Case study: a nanobody against an acyl carrier protein

The target is an acyl carrier protein from an uncultured Mailhella species, and the sequence shown may be only one domain of it. The binder is a nanobody, and residues are numbered sequentially along each chain.

Target sequence: MNKEKQVYSLLSDILGKDAEYLKSHASETGLWDSLKRIELVFALEEQFEVTFSPAQIAELKTVQNILDIVGKA

Starting nanobody sequence: EVQLVESGGGQVETGGSLRLSCQASGSALSLYNVAWFRQRPGKEREFVATIFRRGDSTTYGSSVKGRFTISRDNAKSTVYLQMNSLKPEDTAVYYCYARRNGRGSWGQGTQVTVSS

Modelled complex:
Amino acid sequence: MNKEKQVYSLLSDILGKDAEYLKSHASETGLWDSLKRIELVFALEEQFEVTFSPAQIAELKTVQNILDIVGKA
Amino acid sequence: EVQLVESGGGQVETGGSLRLSCQASGSALSLYNVAWFRQRPGKEREFVATIFRRGDSTTYGSSVKGRFTISRDNAKSTVYLQMNSLKPEDTAVYYCYARRNGRGSWGQGTQVTVSS
């Protein structure tokens, strides 16, 4: 399963929204609050072995932000 | 599954300090990413600080950076939140959260009240 599919599966599990909804809203903010943001950070670190800087955590607001970070790893 | 118990909350005057503890049982806390959250009256829970299992790197919410310090004592299976220069806005229930292997656990919270 490619990284993009893995990201959407992870997001769907944590946010309770289906992958097609998340794909169509990939550039939108407001899909998660600060609690969910940290849950996502921890889950992404575990699954993709990425390390988040303080700036990346503060600006983790859209699905596209996540795809960009995971894509570089 | 890890069980988490927060302690160290209480009432303190503006400018004061408190140290919160999050003690784990059932598993070694050194294996977990750990975060502190808080819930201010009428607000949603908000991120305060995290300590990552790898390298013990830390990150802080902007409202507490420079005043709060998260640390870990693996021998006691405990994560601490040192809170200095407390303000009335820091009044909240503080929660510890630990996550490993796709599972997260929350403590029950400890109340911090900062009076003017």

Everything said here about structures and effects comes from a structural model: it is plausible, but no experiment has checked it.

The first mutant is built on the starting design, which serves as the baseline until another design ranks above it. It combines two swaps in the binder, Phe52 to Trp and Arg99 to Ser. Annotation for the pair: probably a worse binder, by prediction, so the baseline stays. In the baseline, Phe52 in CDR2 packs against Val41, Phe42 and Ile57 of the target, while Arg99 in CDR3 lies against the target's Phe42. In the mutant, the model cannot settle on a placement for either new side chain. The larger tryptophan may not fit where phenylalanine did, but the two swaps cannot be separated here.

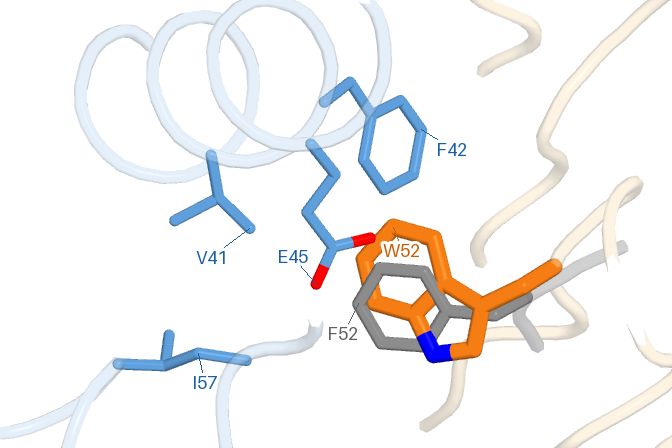
Phe52 to Trp in the binder, with the old side chain in gray, the new one in orange and the target's Val41, Phe42, Glu45 and Ile57 in blue. The close-ups each come from a single predicted structure, whose polar contacts are dashed; the discussion ignores those that don't recur across predictions.

The second mutant makes a different change at the same CDR2 position, Phe52 to Leu, together with Arg100 to Tyr in CDR3. All told, it is predicted to bind the target about as strongly as the baseline, which is kept. Leu52 holds on to the target's Phe42 but loses Val41 and Ile57. Residue 100 grazes the target's Glu46 both before and after its swap, and the binder's Arg54 now packs against Glu45. Leucine is still nonpolar, which may be why the narrower contact costs so little.

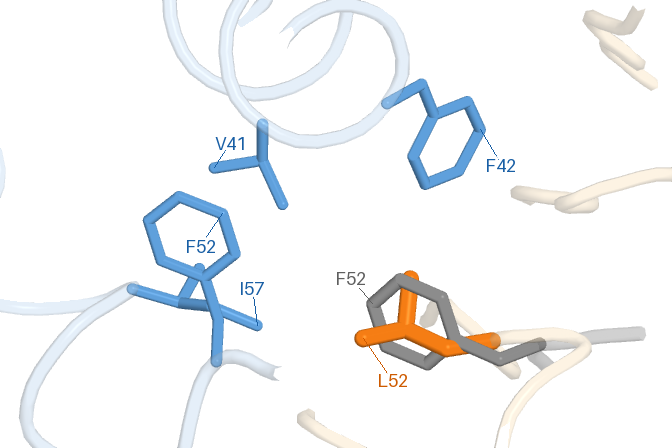
Phe52 to Leu in the binder, near the target's Val41, Phe42, Phe52 and Ile57.

Next come Thr59 to Phe, at the end of CDR2, and Gly102 to Arg, in CDR3. If both swaps are made, binding to the target is likely to be better, and this mutant becomes the new baseline. Thr59 already touches the target's Pro54 and Ile57, and Phe59 touches the same two residues with a larger nonpolar side chain. Gly102 offers only a backbone hydrogen bond to the target's Glu46. Arg102 keeps that bond and adds a salt bridge with Asp13 and a hydrogen bond to Gln47. Opposite charges meeting at Asp13 probably help, though the gain belongs to the pair.

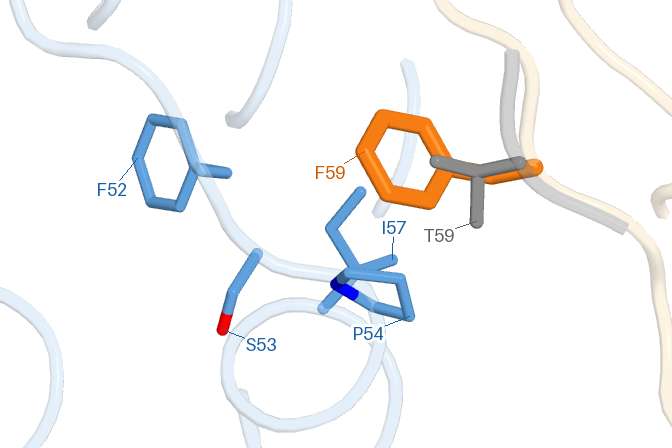
Thr59 to Phe in the binder, near the target's Phe52, Ser53, Pro54 and Ile57.

On that baseline, a mutant carries Arg54 to Phe in CDR2 and Arg102 to Thr in CDR3. Its affinity annotation reads as a predicted decline from the running best, so the baseline does not change. Arg54 had only light contact with Glu45, Glu49, Val50 and Thr51 of the target, and Phe54 grazes Glu45 alone. The larger visible loss is at 102, where threonine keeps no steady contact and the links to Asp13, Glu46 and Gln47 all go. Threonine has no charge with which to answer Asp13, a likely part of the decline.

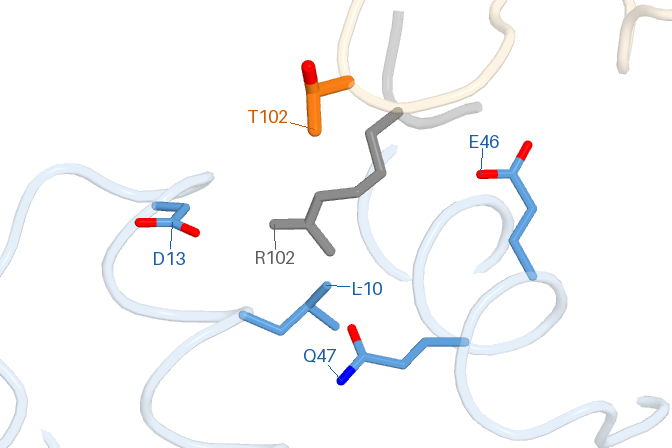
Arg102 to Thr in the binder, near the target's Leu10, Asp13, Glu46 and Gln47.

The same CDR3 arginine changes again in a mutant with Tyr97 to His and Arg102 to Leu. Benchmarked against the baseline, it is predicted to rank about equally for binding, and it is not carried forward. Tyr97, also in CDR3, had packed against Glu39 and Phe42 of the target, whereas His97 only brushes Glu39. Leu102 gives up the salt bridge with Asp13 and the bond to Gln47, but keeps the backbone hydrogen bond to Glu46 and packs against Leu10 and Ala43. Phe59 also gains contact with the target's Ile38. Nonpolar contact at 102 may be making up for the lost charge pairing.

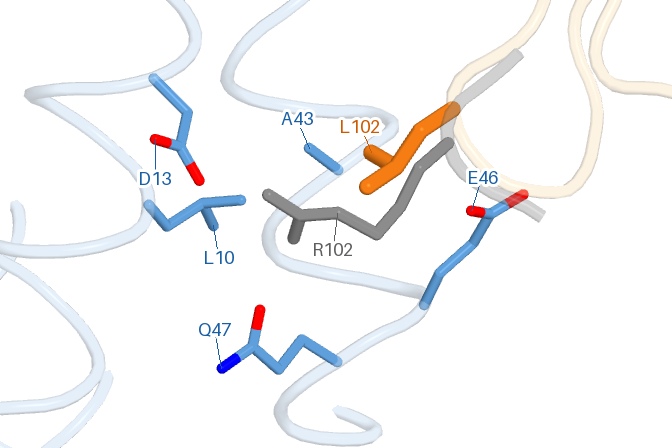
Arg102 to Leu in the binder, near the target's Leu10, Asp13, Ala43, Glu46 and Gln47.

Attention moves to CDR1, with Asn33 to Leu and Ala35 to Thr. Annotation for this pair: probably a much worse binder, as modelled, and the baseline stands. Asn33 packs against the target's Phe42 and hydrogen-bonds to Glu45, while the small Ala35 also rests on Phe42. After the swaps, neither side chain has a placement the model trusts. Leucine cannot form the hydrogen bond that asparagine makes to Glu45, which may contribute, but the share of each swap is unknown.

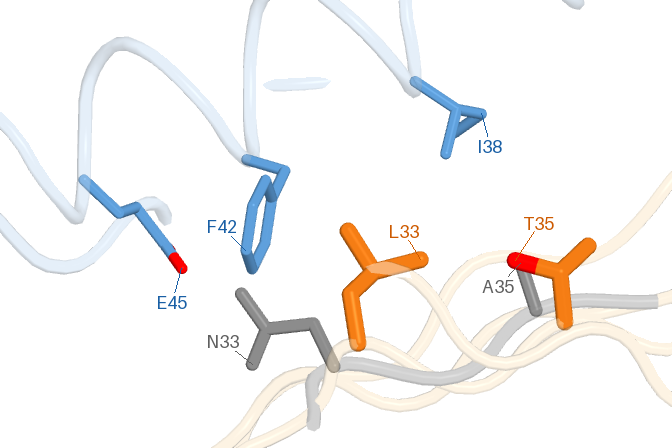
Asn33 to Leu and Ala35 to Thr in the binder, near the target's Ile38, Phe42 and Glu45.

The next mutant has Leu29 to Ile in CDR1 and Arg99 to Tyr in CDR3. All told, it is predicted to bind the target far more strongly, and it becomes the new baseline. Residue 29 has no steady contact with the target in either form. Arg99 touched only Phe42, whereas Tyr99 packs against Phe42, Ala43 and Glu46. Arg102 also picks up Leu10, although the binder's Thr50 lets go of Phe42. An aromatic ring suits the nonpolar surface of Phe42 and Ala43, a likely source of the gain, though Leu29 to Ile was not tested alone.

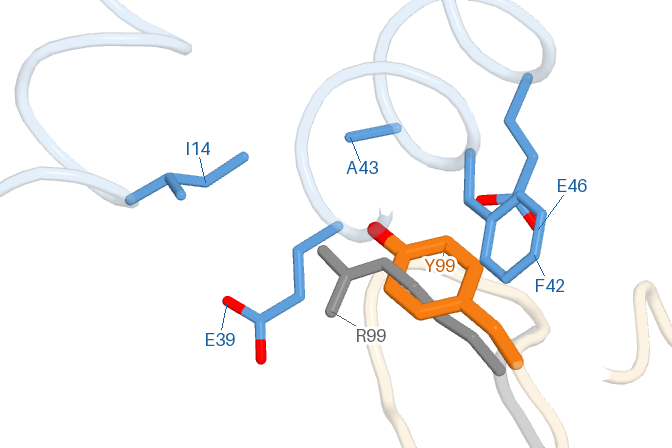
Arg99 to Tyr in the binder, near the target's Ile14, Glu39, Phe42, Ala43 and Glu46.

Two CDR2 positions change together in the following mutant, Arg54 to Met and Phe59 to Lys. If these swaps are made, binding to the target is likely to be far poorer, so the baseline is retained. Met54 loses even the light contacts of Arg54. Phe59 had packed against Pro54, Ile57 and Ala58 of the target; Lys59 still reaches Pro54 and Ile57, and adds Ser53, but leaves Ala58. Elsewhere, Asn33 loses its hydrogen bond to Glu45 and Tyr99 its contact with Glu46, while Arg102 gains a bond to Gln47. A charged lysine is probably a poor match for this largely nonpolar patch.

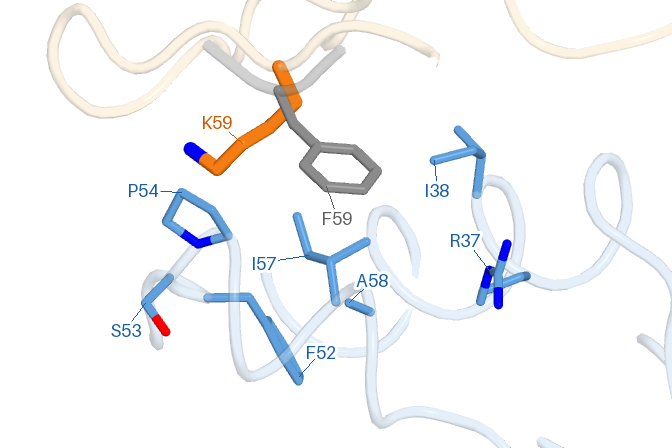
Phe59 to Lys in the binder, near the target's Arg37, Ile38, Phe52, Ser53, Pro54, Ile57 and Ala58.

In CDR1, another mutant pairs Asn33 to Ser with Val34 to Leu. Its affinity annotation is a predicted decline from the running best, and the baseline remains in place. Ser33 still packs against the target's Phe42 but no longer hydrogen-bonds to Glu45. Residue 34 merely grazes Phe42 before and after. Tyr99 gives up Glu46, while Thr50 regains Phe42 and Arg54 reaches Glu49. Serine is polar but shorter than asparagine, which may explain the missing bond.

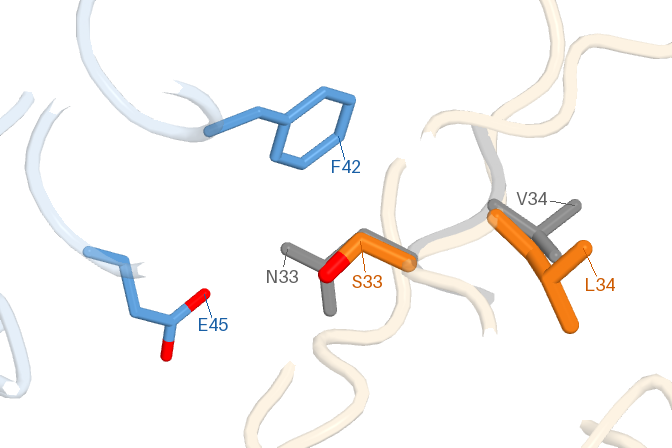
Asn33 to Ser and Val34 to Leu in the binder, near the target's Phe42 and Glu45.

Phe59 to Met in CDR2 now comes with Asn101 to Gln in CDR3. Benchmarked against the baseline, this mutant is predicted to rank far lower for binding, and it is set aside. Met59 keeps Pro54 and Ile57 of the target but loses Ala58. Residue 101 bonds to the target's Glu46 through its backbone, and that bond survives the change of side chain. Arg102 even gains a hydrogen bond to Gln47. Methionine is nonpolar but lacks an aromatic ring, which may matter, yet these contacts alone do not account for so large a drop.

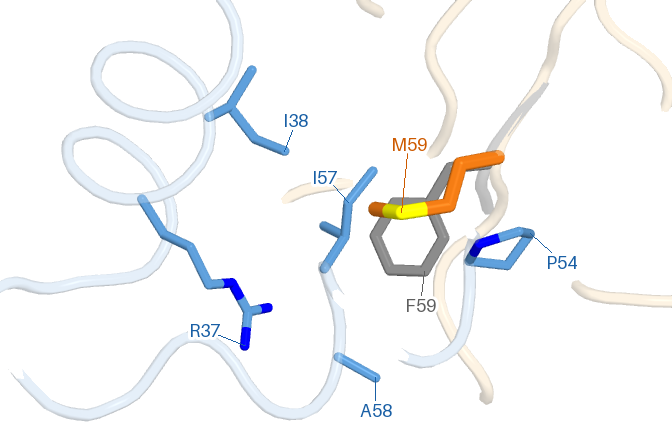
Phe59 to Met in the binder, near the target's Arg37, Ile38, Pro54, Ile57 and Ala58.

Both CDR2 phenylalanines change in the mutant with Phe52 to Leu and Phe59 to Thr. Annotation for the pair: probably a far worse binder, according to the model, and the baseline holds. Phe52 had packed against Val41, Phe42, Glu45 and Ile57 of the target, and Leu52 keeps only Phe42. Thr59 keeps Pro54 and Ile57 but not Ala58. Tyr99 also loses Glu46, while Thr50 gains Phe42 and Arg54 gains Glu49. Two smaller side chains probably leave less nonpolar contact, and the trial cannot say which matters more.

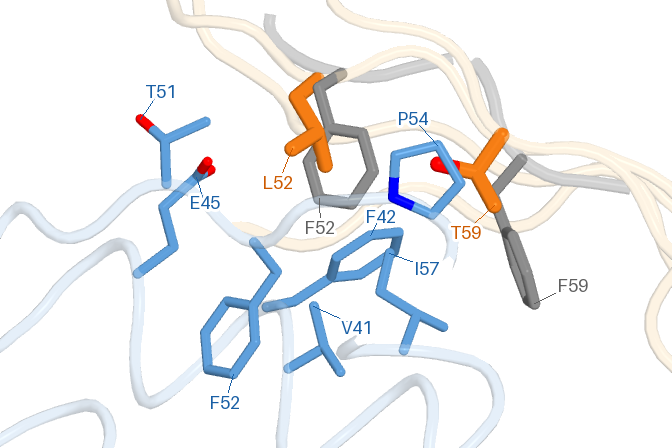
Phe52 to Leu and Phe59 to Thr in the binder, near the target's Val41, Phe42, Glu45, Thr51, Phe52, Pro54 and Ile57.

A further mutant joins Asn33 to Trp in CDR1 with Tyr99 to Val in CDR3. All told, it is predicted to bind the target far more weakly, and the baseline is kept. Trp33 packs against Phe42, Glu45 and Glu46 of the target, but the hydrogen bond to Glu45 is gone. Val99 retains only Phe42. Around them, Ala35, Phe52 and Tyr97 all lose Phe42, although Tyr97 gains a hydrogen bond to Glu39 and Arg102 gains Ala43. The bulk of tryptophan may be displacing its neighbors, at a cost its own new contacts do not repay.

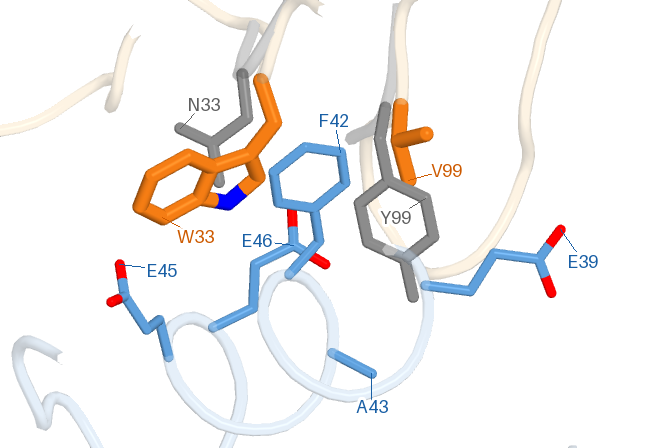
Asn33 to Trp and Tyr99 to Val in the binder, near the target's Glu39, Phe42, Ala43, Glu45 and Glu46.

Two CDR3 positions change in the mutant with Tyr99 to Ile and Arg102 to Tyr. If both swaps are made, binding to the target is likely to be far poorer, and the baseline does not move. Ile99 keeps Phe42 but drops Ala43 and Glu46. Tyr102 packs against Ala43 and Glu46 and retains the backbone bond to Glu46, but loses Leu10 and the salt bridge with Asp13. Arg54 gains Glu49 and Phe59 gains Ile38. The loss of positive charge opposite Asp13 is one plausible cost, not separable from the change at 99.

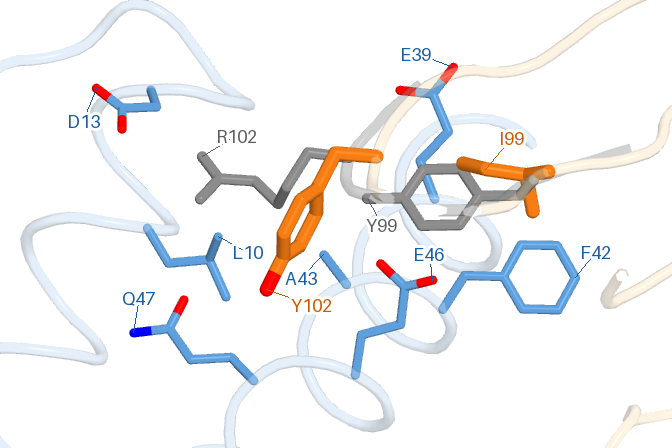
Tyr99 to Ile and Arg102 to Tyr in the binder, near the target's Leu10, Asp13, Glu39, Phe42, Ala43, Glu46 and Gln47.

The same two positions take other residues in the mutant with Tyr99 to Glu and Arg102 to Leu. Its affinity annotation is a large predicted decline from the running best, so the baseline stays. Glu99 still packs against Phe42, but its negative charge now sits close to the target's Glu46. Leu102 touches Ala43 and keeps the backbone bond to Glu46, without the contacts to Leu10 and Asp13. Phe59 gains Ile38. Like charges repel, so glutamate is probably a poor choice beside Glu46.

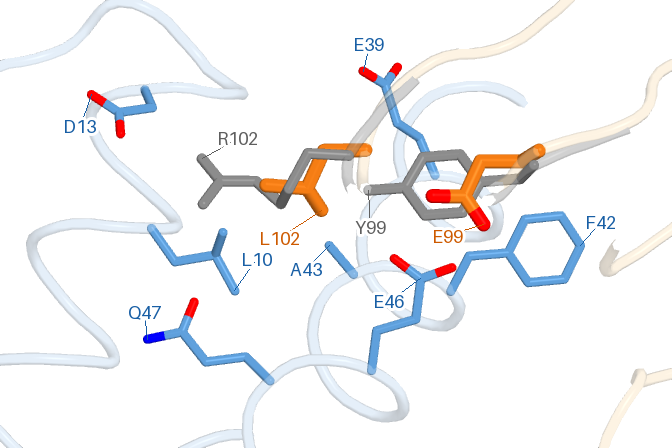
Tyr99 to Glu and Arg102 to Leu in the binder, near the target's Leu10, Asp13, Glu39, Phe42, Ala43, Glu46 and Gln47.

Phe52 to Tyr in CDR2 is next paired with Tyr97 to Gly in CDR3. Benchmarked against the baseline, the mutant is predicted to rank far lower for binding and is not adopted. Tyr52 gains a hydrogen bond to Glu45 and still packs against Glu45 and Phe42, but loses Val41 and Ile57. Gly97 has no side chain to replace Tyr97's contact with Phe42. Asn33 loses its bond to Glu45, Ala35 loses Phe42, and Tyr99 trades Glu46 for Glu39. Arg45 gains Leu35, and Arg102 gains a bond to Gln47. Tyrosine's added polarity may suit the nonpolar neighbors poorly.

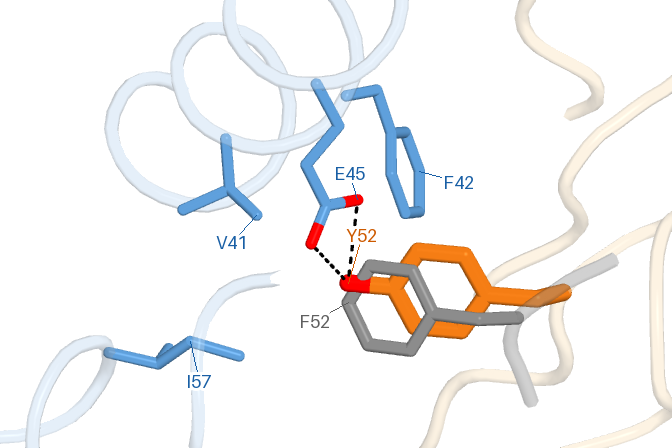
Phe52 to Tyr in the binder, near the target's Val41, Phe42, Glu45 and Ile57.

Back in CDR2, a mutant carries Arg54 to Leu and Phe59 to Leu. Annotation for the pair: probably a far worse binder, again by prediction, with the baseline unchanged. Leu54 has no steady contact with the target. Leu59 holds Pro54 and Ile57 but not Ala58. Tyr99 gains contact with Glu39 and Arg102 a hydrogen bond to Gln47, yet the ranking falls. Leucine at 54 cannot pair with the acidic residues nearby, which may be part of the cost.

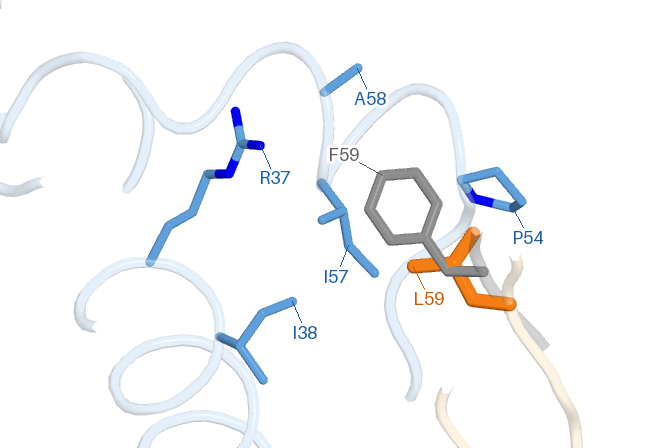
Phe59 to Leu in the binder, near the target's Arg37, Ile38, Pro54, Ile57 and Ala58.

Asn33 to Ser returns, this time with Tyr99 to Leu. All told, the mutant is predicted to bind the target far more weakly, and the baseline persists. Here Ser33 keeps both the contact with Phe42 and the hydrogen bond to Glu45. Leu99 keeps Phe42 and Ala43 but loses Glu46, and Phe59 loses Ala58. Thr50, Tyr97 and Arg102 gain Phe42, Glu39 and Gln47 respectively. Leucine lacks tyrosine's aromatic ring, a possible factor, but the contacts do not fully explain so large a fall.

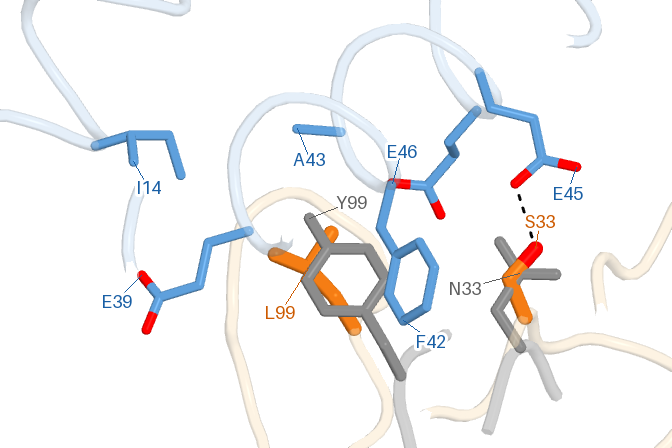
Asn33 to Ser and Tyr99 to Leu in the binder, near the target's Ile14, Glu39, Phe42, Ala43, Glu45 and Glu46.

Ala35 to Ser in CDR1 and Thr58 to Ile in CDR2 form another pair. If these swaps are made, binding to the target is likely to be comparable, and the baseline is not replaced. Ser35 only skims Ile38 and Phe42, where Ala35 had packed against Phe42. Residue 58 lightly touches Pro54 in both forms. Thr50 gains Phe42 and Phe59 gains Ile38, which may offset the weaker contact at 35.

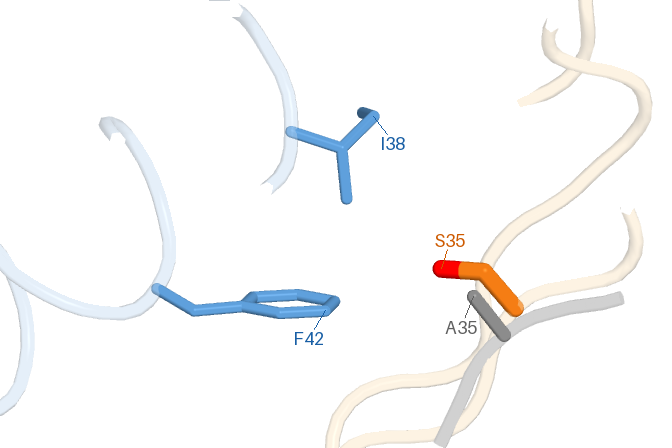
Ala35 to Ser in the binder, near the target's Ile38 and Phe42.

One more mutant combines Gly55 to Asp in CDR2 with Tyr97 to Ala in CDR3. Its affinity annotation is a predicted improvement over the running best, and it becomes the new baseline. Asp55 makes no steady contact with the target, and Ala97 gives up Tyr97's contact with Phe42. The gains lie elsewhere: Arg54 forms a salt bridge with Glu45, Tyr99 hydrogen-bonds to Glu39, and Thr50 packs against Ile38. Against that, Asn33 loses its bond to Glu45, and Tyr99 leaves Ala43 and Glu46. The new charge pairing at Glu45 may help, but neither swap can be credited alone.

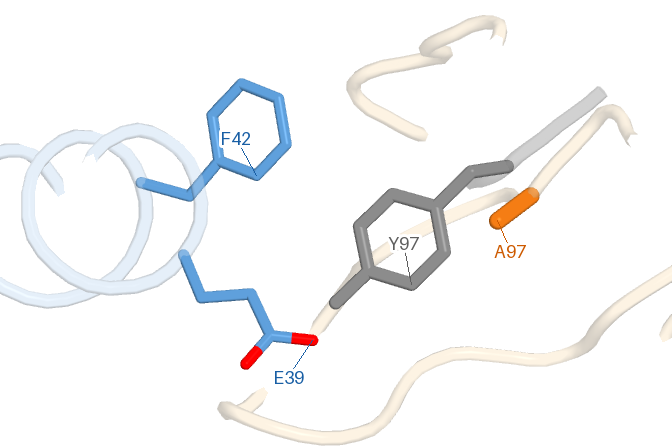
Tyr97 to Ala in the binder, near the target's Glu39 and Phe42.

This last mutant is the best design overall, and it is predicted to bind far more strongly than the starting nanobody. It carries Leu29 to Ile, Gly55 to Asp, Thr59 to Phe, Tyr97 to Ala, Arg99 to Tyr and Gly102 to Arg.

Final nanobody sequence: EVQLVESGGGQVETGGSLRLSCQASGSAISLYNVAWFRQRPGKEREFVATIFRRDDSTFYGSSVKGRFTISRDNAKSTVYLQMNSLKPEDTAVYYCAAYRNRRGSWGQGTQVTVSS

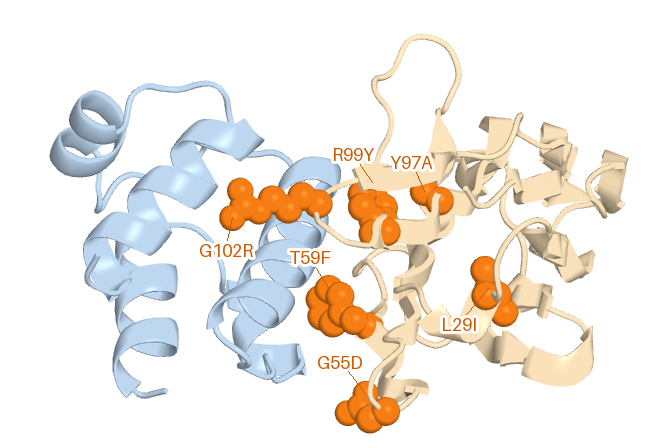
The whole final complex, with the target in pale blue, the binder in pale orange and the side chains that differ from the start as orange spheres.

What this target wants, as far as the predictions go, is a binder that joins nonpolar contact to well-placed positive charge. The target presents a nonpolar surface around Val41, Phe42, Pro54, Ile57 and Ala58, edged by acidic residues. At binder position 59 the predictions favor phenylalanine: lysine, methionine, threonine and leucine all came in mutants that ranked far lower. Position 52 also favors phenylalanine, though leucine cost little in one early pairing. At 99, tyrosine looks best, and glutamate beside Glu46 looks especially unwise. At 102, arginine can reach Asp13 and Gln47; leucine was tolerated once, but not when Tyr99 changed too. Arginine is worth keeping at 54, where it meets Glu45 in the final design. In CDR1, asparagine at 33 is the safer choice, while 35 seems to accept a small alanine or serine. Position 97 need not be aromatic, since alanine appears in the best design. Nearly every lesson keeps some doubt, because the swaps were always made in pairs.